# Side-chain preferences of a minibinder against *Mycoplasmopsis canis* dephospho-CoA kinase

The surface that this binder covers on dephospho-CoA kinase from *Mycoplasmopsis canis* is mostly helical, with isoleucines and leucines exposed among charged side chains and a few loop residues. The binder, 65 residues long, lays two helices across it.

Target sequence: MIAIVGKISAGKTTLLNWLANKGHKTLEVDKFVINLYKDASFIEYVKNSLDYDLITNNYVDKEKIKKWIIEDSSNLNLIGSLVEKFLFYHLKNSDYHFVEFPTIFKASEKTLNLFTKIWNVEIDENLRKNYMWKKYGDNSIIKILDSENNYNWGLKDQLHNLKIVNISSLNIDILYENEKYNCNCSIKI

Starting binder: MTPEEDERSLKLFGAQNRKFQKAAKKYMDAVAAGGEGDEVENLRRDARRALDIFKALLFLYLLVS

Predicted complex (target, then binder):
Amino acid sequence: MIAIVGKISAGKTTLLNWLANKGHKTLEVDKFVINLYKDASFIEYVKNSLDYDLITNNYVDKEKIKKWIIEDSSNLNLIGSLVEKFLFYHLKNSDYHFVEFPTIFKASEKTLNLFTKIWNVEIDENLRKNYMWKKYGDNSIIKILDSENNYNWGLKDQLHNLKIVNISSLNIDILYENEKYNCNCSIKI
Amino acid sequence: MTPEEDERSLKLFGAQNRKFQKAAKKYMDAVAAGGEGDEVENLRRDARRALDIFKALLFLYLLVS
């Protein structure tokens, strides 16, 4: 599997959709987690694993998670580990080719070992900020979120044993040609 | 995520950022006044705790937004 990463509004989802339209099996990790919060097996796992009630009306309640993190910021790690356990199982038992996973730098070694490389999506920085402004407006919190990126993908050659390859409109065609047959997923044509 | 959920999240982040800024200012003012010892260390811990909460909430937003 190849992880797709990049800054806010760099075009990760656009690239993932382009790959899906070519017939590749793809996943957006954020959408997986949103659906996981409604999943009965995950809800039972959360109830049995944590001493804090995070459940409202048969879903994991994000407002309760926020309150719990305000009590102690380390509580993020507790819920994050439960989410990663289900993500790992899902990824291991599926044949995804490309996975949009911008938070992969926080993943365990076990999860990282499911991947072969990382594609960091880059565009012109002024263009990226313009797209970010169009989507979120002049929002000081989004600007802080963008500046507080805990991982500078463009400044690194690898994460663990995973090579980081910077990808843009200039090299996407050659990078894709080299990779389109390099996974266990079947491109059915 | 709905627009209403995003707006609640951004308001919460703003409130936590303001708590951090206030705690940081109290610490920096105490240091600038030549303060030392446990009282100044407690102000540093309060600012660190507020920062860590703010960063954890931002990361949660990235994870499930």
């Amino acid at each position: 599997m190849i992880a797709i990463v990049g800054k806010i509004s760099a075009g990760k989802t656009t690239l993932l959709n382009w790959l899906a339209n070519k017939g590749h099996k793809t996943l957006e990790v954020d959408k997986f987690v949103i659906n996981l919060y409604k999943d009965a097996s995950f809800i039972e796992y959360v109830k049995n694993s944590l001493d804090y009630d995070l459940i409202t009306n048969n879903y994991v309640d994000k407002e309760k998670i926020k309150k719990w993190i305000i009590e102690d910021s380390s509580n993020l790690n507790l819920i994050g580990s439960l989410v990663e356990k289900f993500l790992f199982y899902h990824l291991k038992n599926s044949d995804y080719h490309f996975v949009e996973f911008p938070t992969i730098f926080k993943a365990s070694e076990k999860t990282l070992n499911l991947f072969t490389k990382i594609w960091n999506v880059e565009i012109d920085e002024n263009l990226r900020k313009n797209y970010m402004w169009k989507k979120y407006g002049d929002n000081s919190i989004i600007k802080i979120l963008d500046s507080e990126n805990n991982y500078n993908w463009g400044l690194k050659d690898q994460l663990h044993n995973l090579k980081i390859v910077n990808i843009s409109s200039l090299n996407i065609d050659i990078l894709y040609e080299n990779e389109k047959y390099n996974c266990n997923c079947s491109i059915k044509i | 995520m709905t627009p209403e959920e995003d707006e609640r999240s951004l308001k919460l982040f703003g409130a936590q950022n303001r708590k951090f800024q206030k705690a940081a200012k109290k610490y920096m003012d105490a240091v600038a006044a030549g303060g030392e010892g446990d009282e100044v260390e407690n102000l540093r811990r309060d600012a660190r705790r507020a920062l860590d909460i703010f960063k954890a909430l931002l990361f949660l937003y990235l994870l499930v937004s």

All structures and effects on binding described here come from computation, not measurement. Each mutant is made from, and compared with, the incumbent, meaning the best design so far.

## 1. L58->A

The substitution L58->A, in the binder's second helix, is predicted to be a neutral change. Leucine rests against target L145, whereas alanine only grazes it, and binder L62 picks up a contact with target I8. The leucine's bulk appears dispensable, and the starting design remains the incumbent.

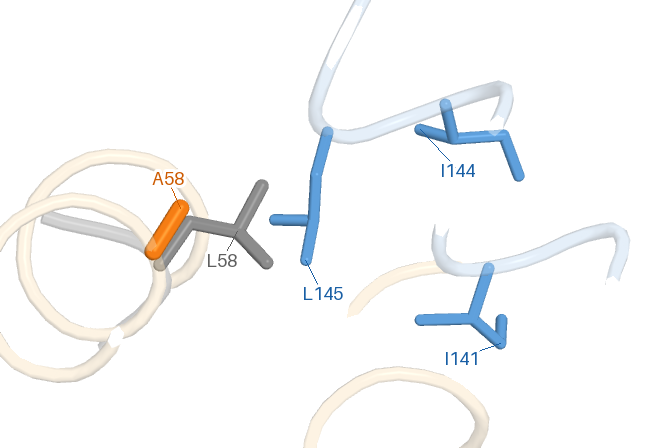
L58->A beside target I141, I144 and L145, with the old side chain gray, the new one orange and target residues blue. Throughout, dashed lines are the polar contacts of just the one model drawn; the description keeps to bonds found in a majority of the models.

## 2. E36->D

In the model, E36->D seems to make no difference to binding. Neither acid holds a lasting contact with the target from this binder loop, so shortening the side chain presumably leaves the interface undisturbed. The substitution is not kept.

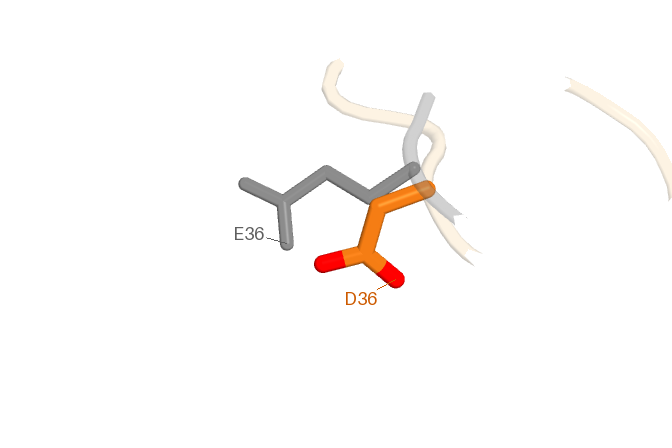
E36->D, with no target residue near enough to be drawn.

## 3. F59->H and V64->M

For F59->H with V64->M, the computed verdict on binding is neutral. In the second helix, F59 lies against target L76, T103 and K106; histidine gives up T103 but adds a hydrogen bond to K106. In the terminal loop, methionine retains valine's contacts with target Y37 and K62 and loses V33. The new polar bond may offset the lost packing, and the incumbent stands.

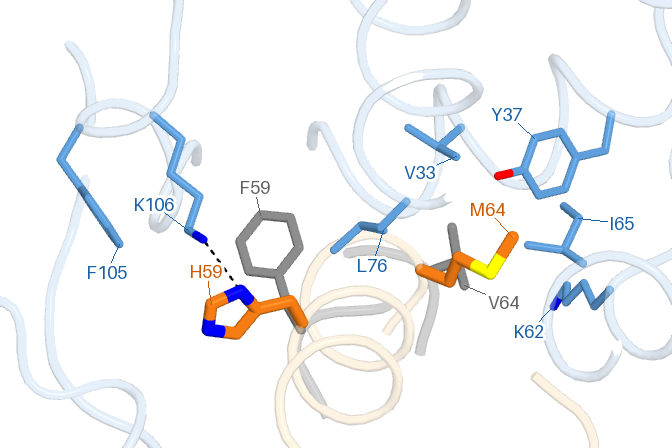
F59->H and V64->M among target V33, Y37, K62, L76 and K106.

## 4. F13->I

Under F13->I, interaction with the target is expected to be favoured. Both side chains reach from the first helix to target I141, while elsewhere binder L58 gains target E148 and binder L62 gains target T103. The smaller, branched residue may let the helices settle more closely, although its own contact does not explain the improvement. This mutant becomes the incumbent.

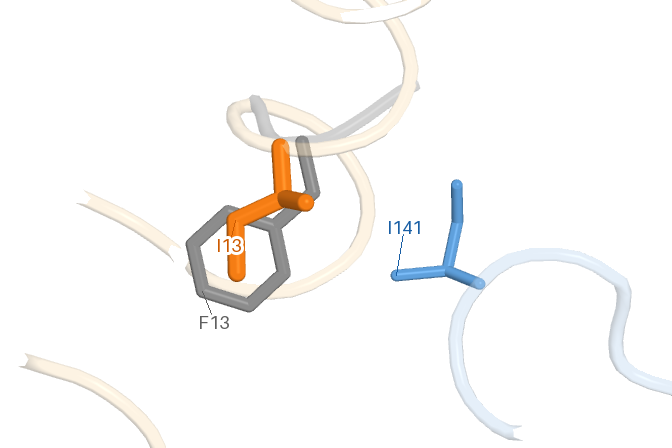
F13->I next to target I141.

## 5. L60->F

L60->F is predicted to leave the binder far better able to bind. In the incumbent, this second-helix leucine touches only target I65, whereas phenylalanine reaches K62, I65, K66, I69 and L76. The ring probably fills a hollow lined by aliphatic residues and the hydrocarbon stems of two lysines. Binder L63 also gains target T103, while binder E5 loses its salt bridge to target K62 and binder L58 its contact with target E148. The substitution is carried forward alongside F13->I.

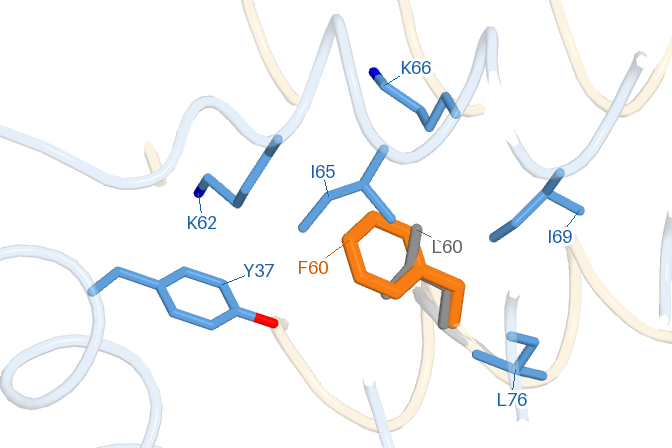
L60->F among target K62, I65, K66, I69 and L76.

## 6. I53->Y and L58->H

Together, I53->Y and L58->H give what is computed to be a far worse binder. The original second-helix residues meet target I70 and L145, respectively, but the mutant cannot be placed reliably on the target, so its contacts are unknown. Either polar ring could disrupt aliphatic packing, and the pair does not separate their effects. Both are discarded.

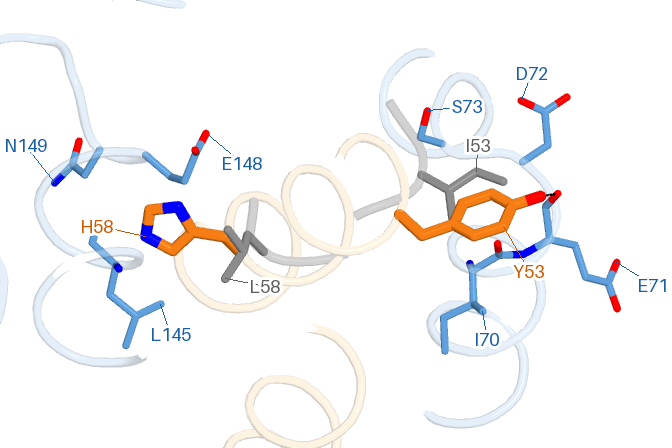
I53->Y and L58->H near target I70, S73, L145 and E148.

## 7. L58->A

Made on the present incumbent, L58->A again seems neutral for predicted binding. Alanine only brushes target L145 and N149; binder F54 gains target E148, and binder L63 loses target T103. Tolerance in two backgrounds suggests that the leucine's contact with L145 contributes little. The incumbent is unchanged.

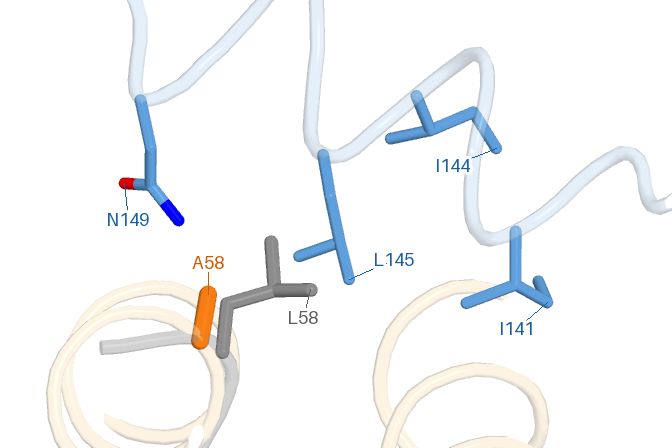
L58->A beside target I141, I144, L145 and N149.

## 8. I53->W

The prediction for I53->W is that it strongly destabilizes binding. Isoleucine sits against target I70, whereas tryptophan yields no trustworthy arrangement of the complex. Hydrophobicity is apparently not enough here, and the indole may simply be too large. Similar crowding could account for the tyrosine in mutant 6. The binder keeps I53.

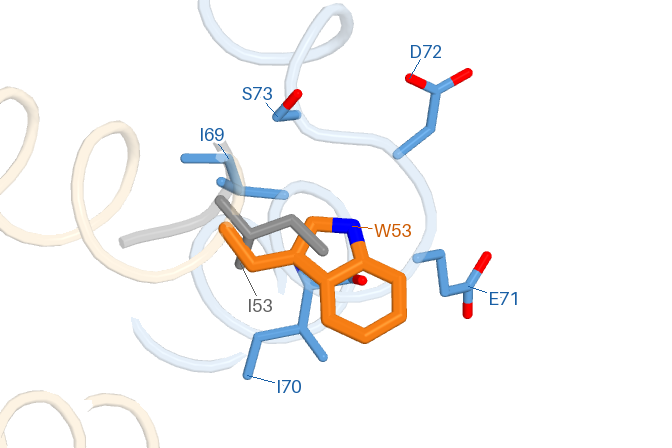
I53->W beside target I69, I70, E71, D72 and S73.

## 9. R8->T and I13->R

With R8->T and I13->R in the first helix, interaction is expected to be heavily disfavoured. In the incumbent, R8 forms a salt bridge with target E63 and I13 lies on target I141; the mutant has no dependable binding geometry. Threonine cannot supply the charge, and arginine brings one to a nonpolar contact, so either or both may be responsible. Neither is retained.

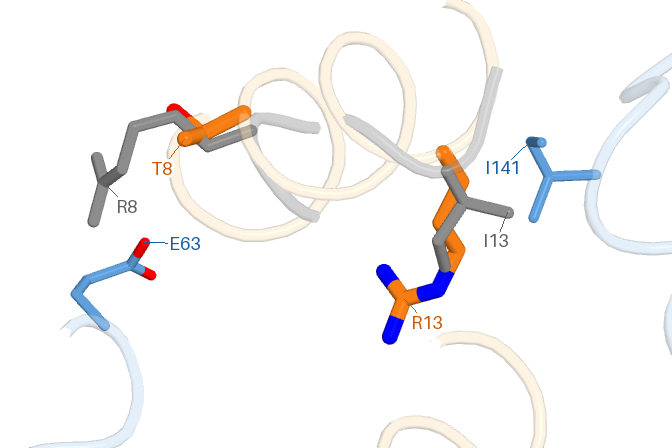
R8->T and I13->R with target E63 and I141.

## 10. I53->R and F59->H

I53->R with F59->H is modelled as leaving the binder much less able to bind. Arginine still touches target I70, while histidine hydrogen-bonds to target K106 but lets go of L76 and T103. Binder R49 loses its hydrogen bond to the backbone of target E71, although binder Q16 and L58 gain target I70 and E148, respectively. Because H59 is tolerated in mutant 3, suspicion falls on the long, charged arginine, but the backgrounds differ. The incumbent stays.

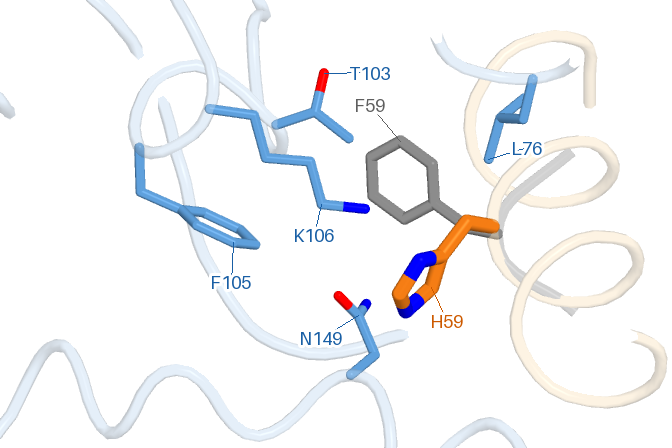
F59->H among target L76, T103, F105 and K106.

## 11. D52->T and L57->E

The second-helix pair D52->T and L57->E is predicted to make a far worse binder. D52 scarcely reaches target S73, whereas L57 nestles against target K66, I69 and I70. No reliable complex emerges for the mutant. Burying a carboxylate among isoleucines is the likelier cause, though neither substitution is tested alone, and both are dropped.

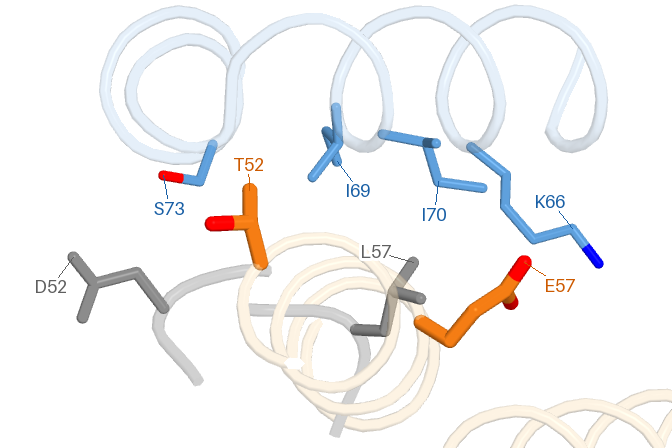
D52->T and L57->E near target K66, I69, I70 and S73.

## 12. V64->M

On its own, V64->M seems neither to help nor to hurt modelled binding. Valine contacts target Y37 and K62; methionine extends instead to V33, L76, G80 and V83, with a backbone hydrogen bond to Y37. The wider reach brings no evident benefit, which the contacts do not explain, and the incumbent keeps valine.

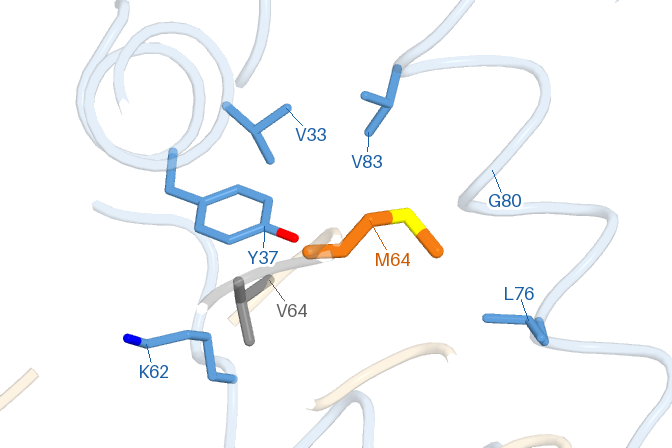
V64->M among target V33, Y37, K62, L76, G80 and V83.

## 13. L57->I and L58->K

For L57->I with L58->K, the computed effect on binding is destabilizing. Isoleucine preserves the contacts with target K66, I69 and I70. Lysine still meets target L145, adds packing against I144, and hydrogen-bonds to S147 and the I144 backbone. Binder L10 shifts from target I142 to Y136 and binder I13 loses target I141, while binder N17 and L62 gain target I144 and I8. The disturbance to the first helix may outweigh the new bonds, but it cannot be assigned to either substitution. The pair is set aside.

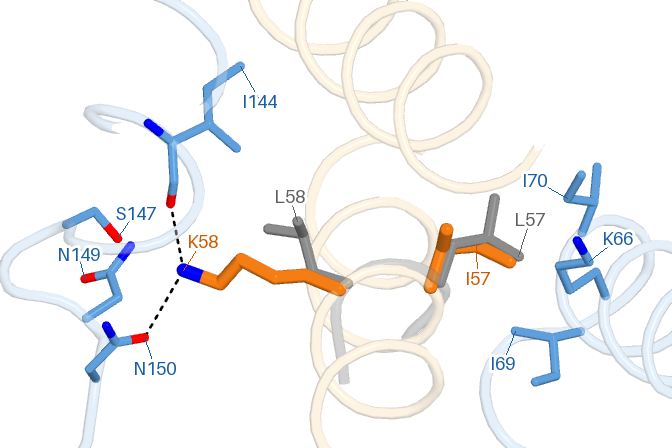
L57->I and L58->K with target K66, I69, I70, I144 and S147.

## 14. F54->I

Under F54->I, interaction with the target is expected to be essentially unaffected. The second-helix phenylalanine leans on target I144, whereas isoleucine finds no persistent partner. Binder Q16 gains target I70, binder F60 gains target Y37, and binder L63 moves from target T103 to V33. These adjustments may compensate for the lost ring, and the incumbent holds.

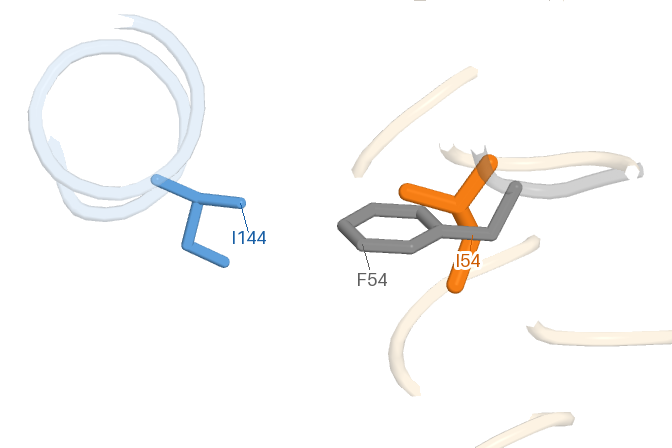
F54->I next to target I144.

## 15. L63->H and V64->M

L63->H with V64->M is predicted to leave the binder better able to bind. At the end of the second helix, leucine touches only target T103; histidine keeps that contact, adds P102 and hydrogen-bonds to D30. Methionine trades valine's packing against target Y37 and K62 for V33 and I79, plus a backbone hydrogen bond to Y37. Binder L62 gains target I8, while binder L10 loses target I141 and I142. Since V64->M alone is neutral on the same incumbent, the gain probably depends on the histidine, by itself or in concert with methionine. Both are carried forward.

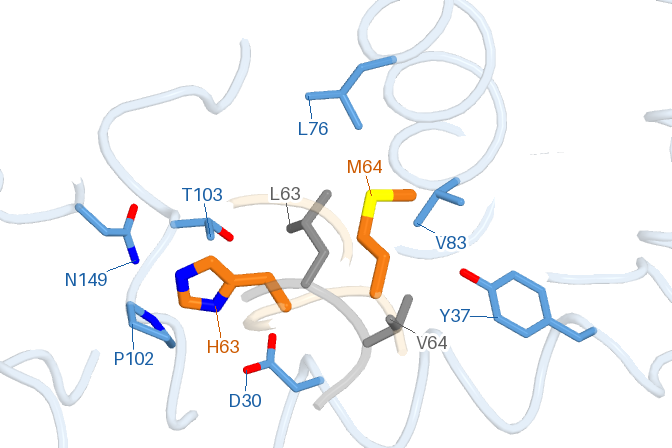
L63->H and V64->M among target D30, Y37, V83, P102 and T103.

## The resulting design and the target's preferences

Mutant 15 ranks highest overall. It combines F13->I, L60->F, L63->H and V64->M, has a confidently modelled interface, and is predicted to bind far better than the starting design.

Final binder: MTPEEDERSLKLIGAQNRKFQKAAKKYMDAVAAGGEGDEVENLRRDARRALDIFKALLFFYLHMS

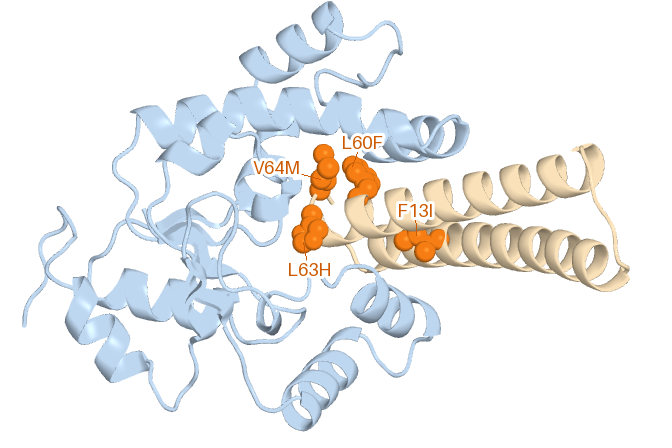
The whole final complex, with the target pale blue, the binder pale orange and the side chains that differ from the start as orange spheres.

The predictions favour a hydrophobic second helix fitted against target I65, I69, I70 and L76. Phenylalanine at binder position 60 gives the largest gain, and it is accompanied by a compact isoleucine at 53 and a leucine at 57. On the first helix, isoleucine is preferred to phenylalanine at 13, opposite target I141. Near the binder's end, the favoured pair is histidine at 63, within hydrogen-bonding reach of target D30, and methionine at 64. Salt bridges from binder R8 and K55 to target E63 and E148 flank this packing, though their separate worth is untested.

Binder positions 36, 54 and 58 tolerate the smaller residues tried there. The predictions argue most clearly against larger side chains at 53 and, on the less direct evidence of paired substitutions, against placing charge on the nonpolar contacts at 13 and 57.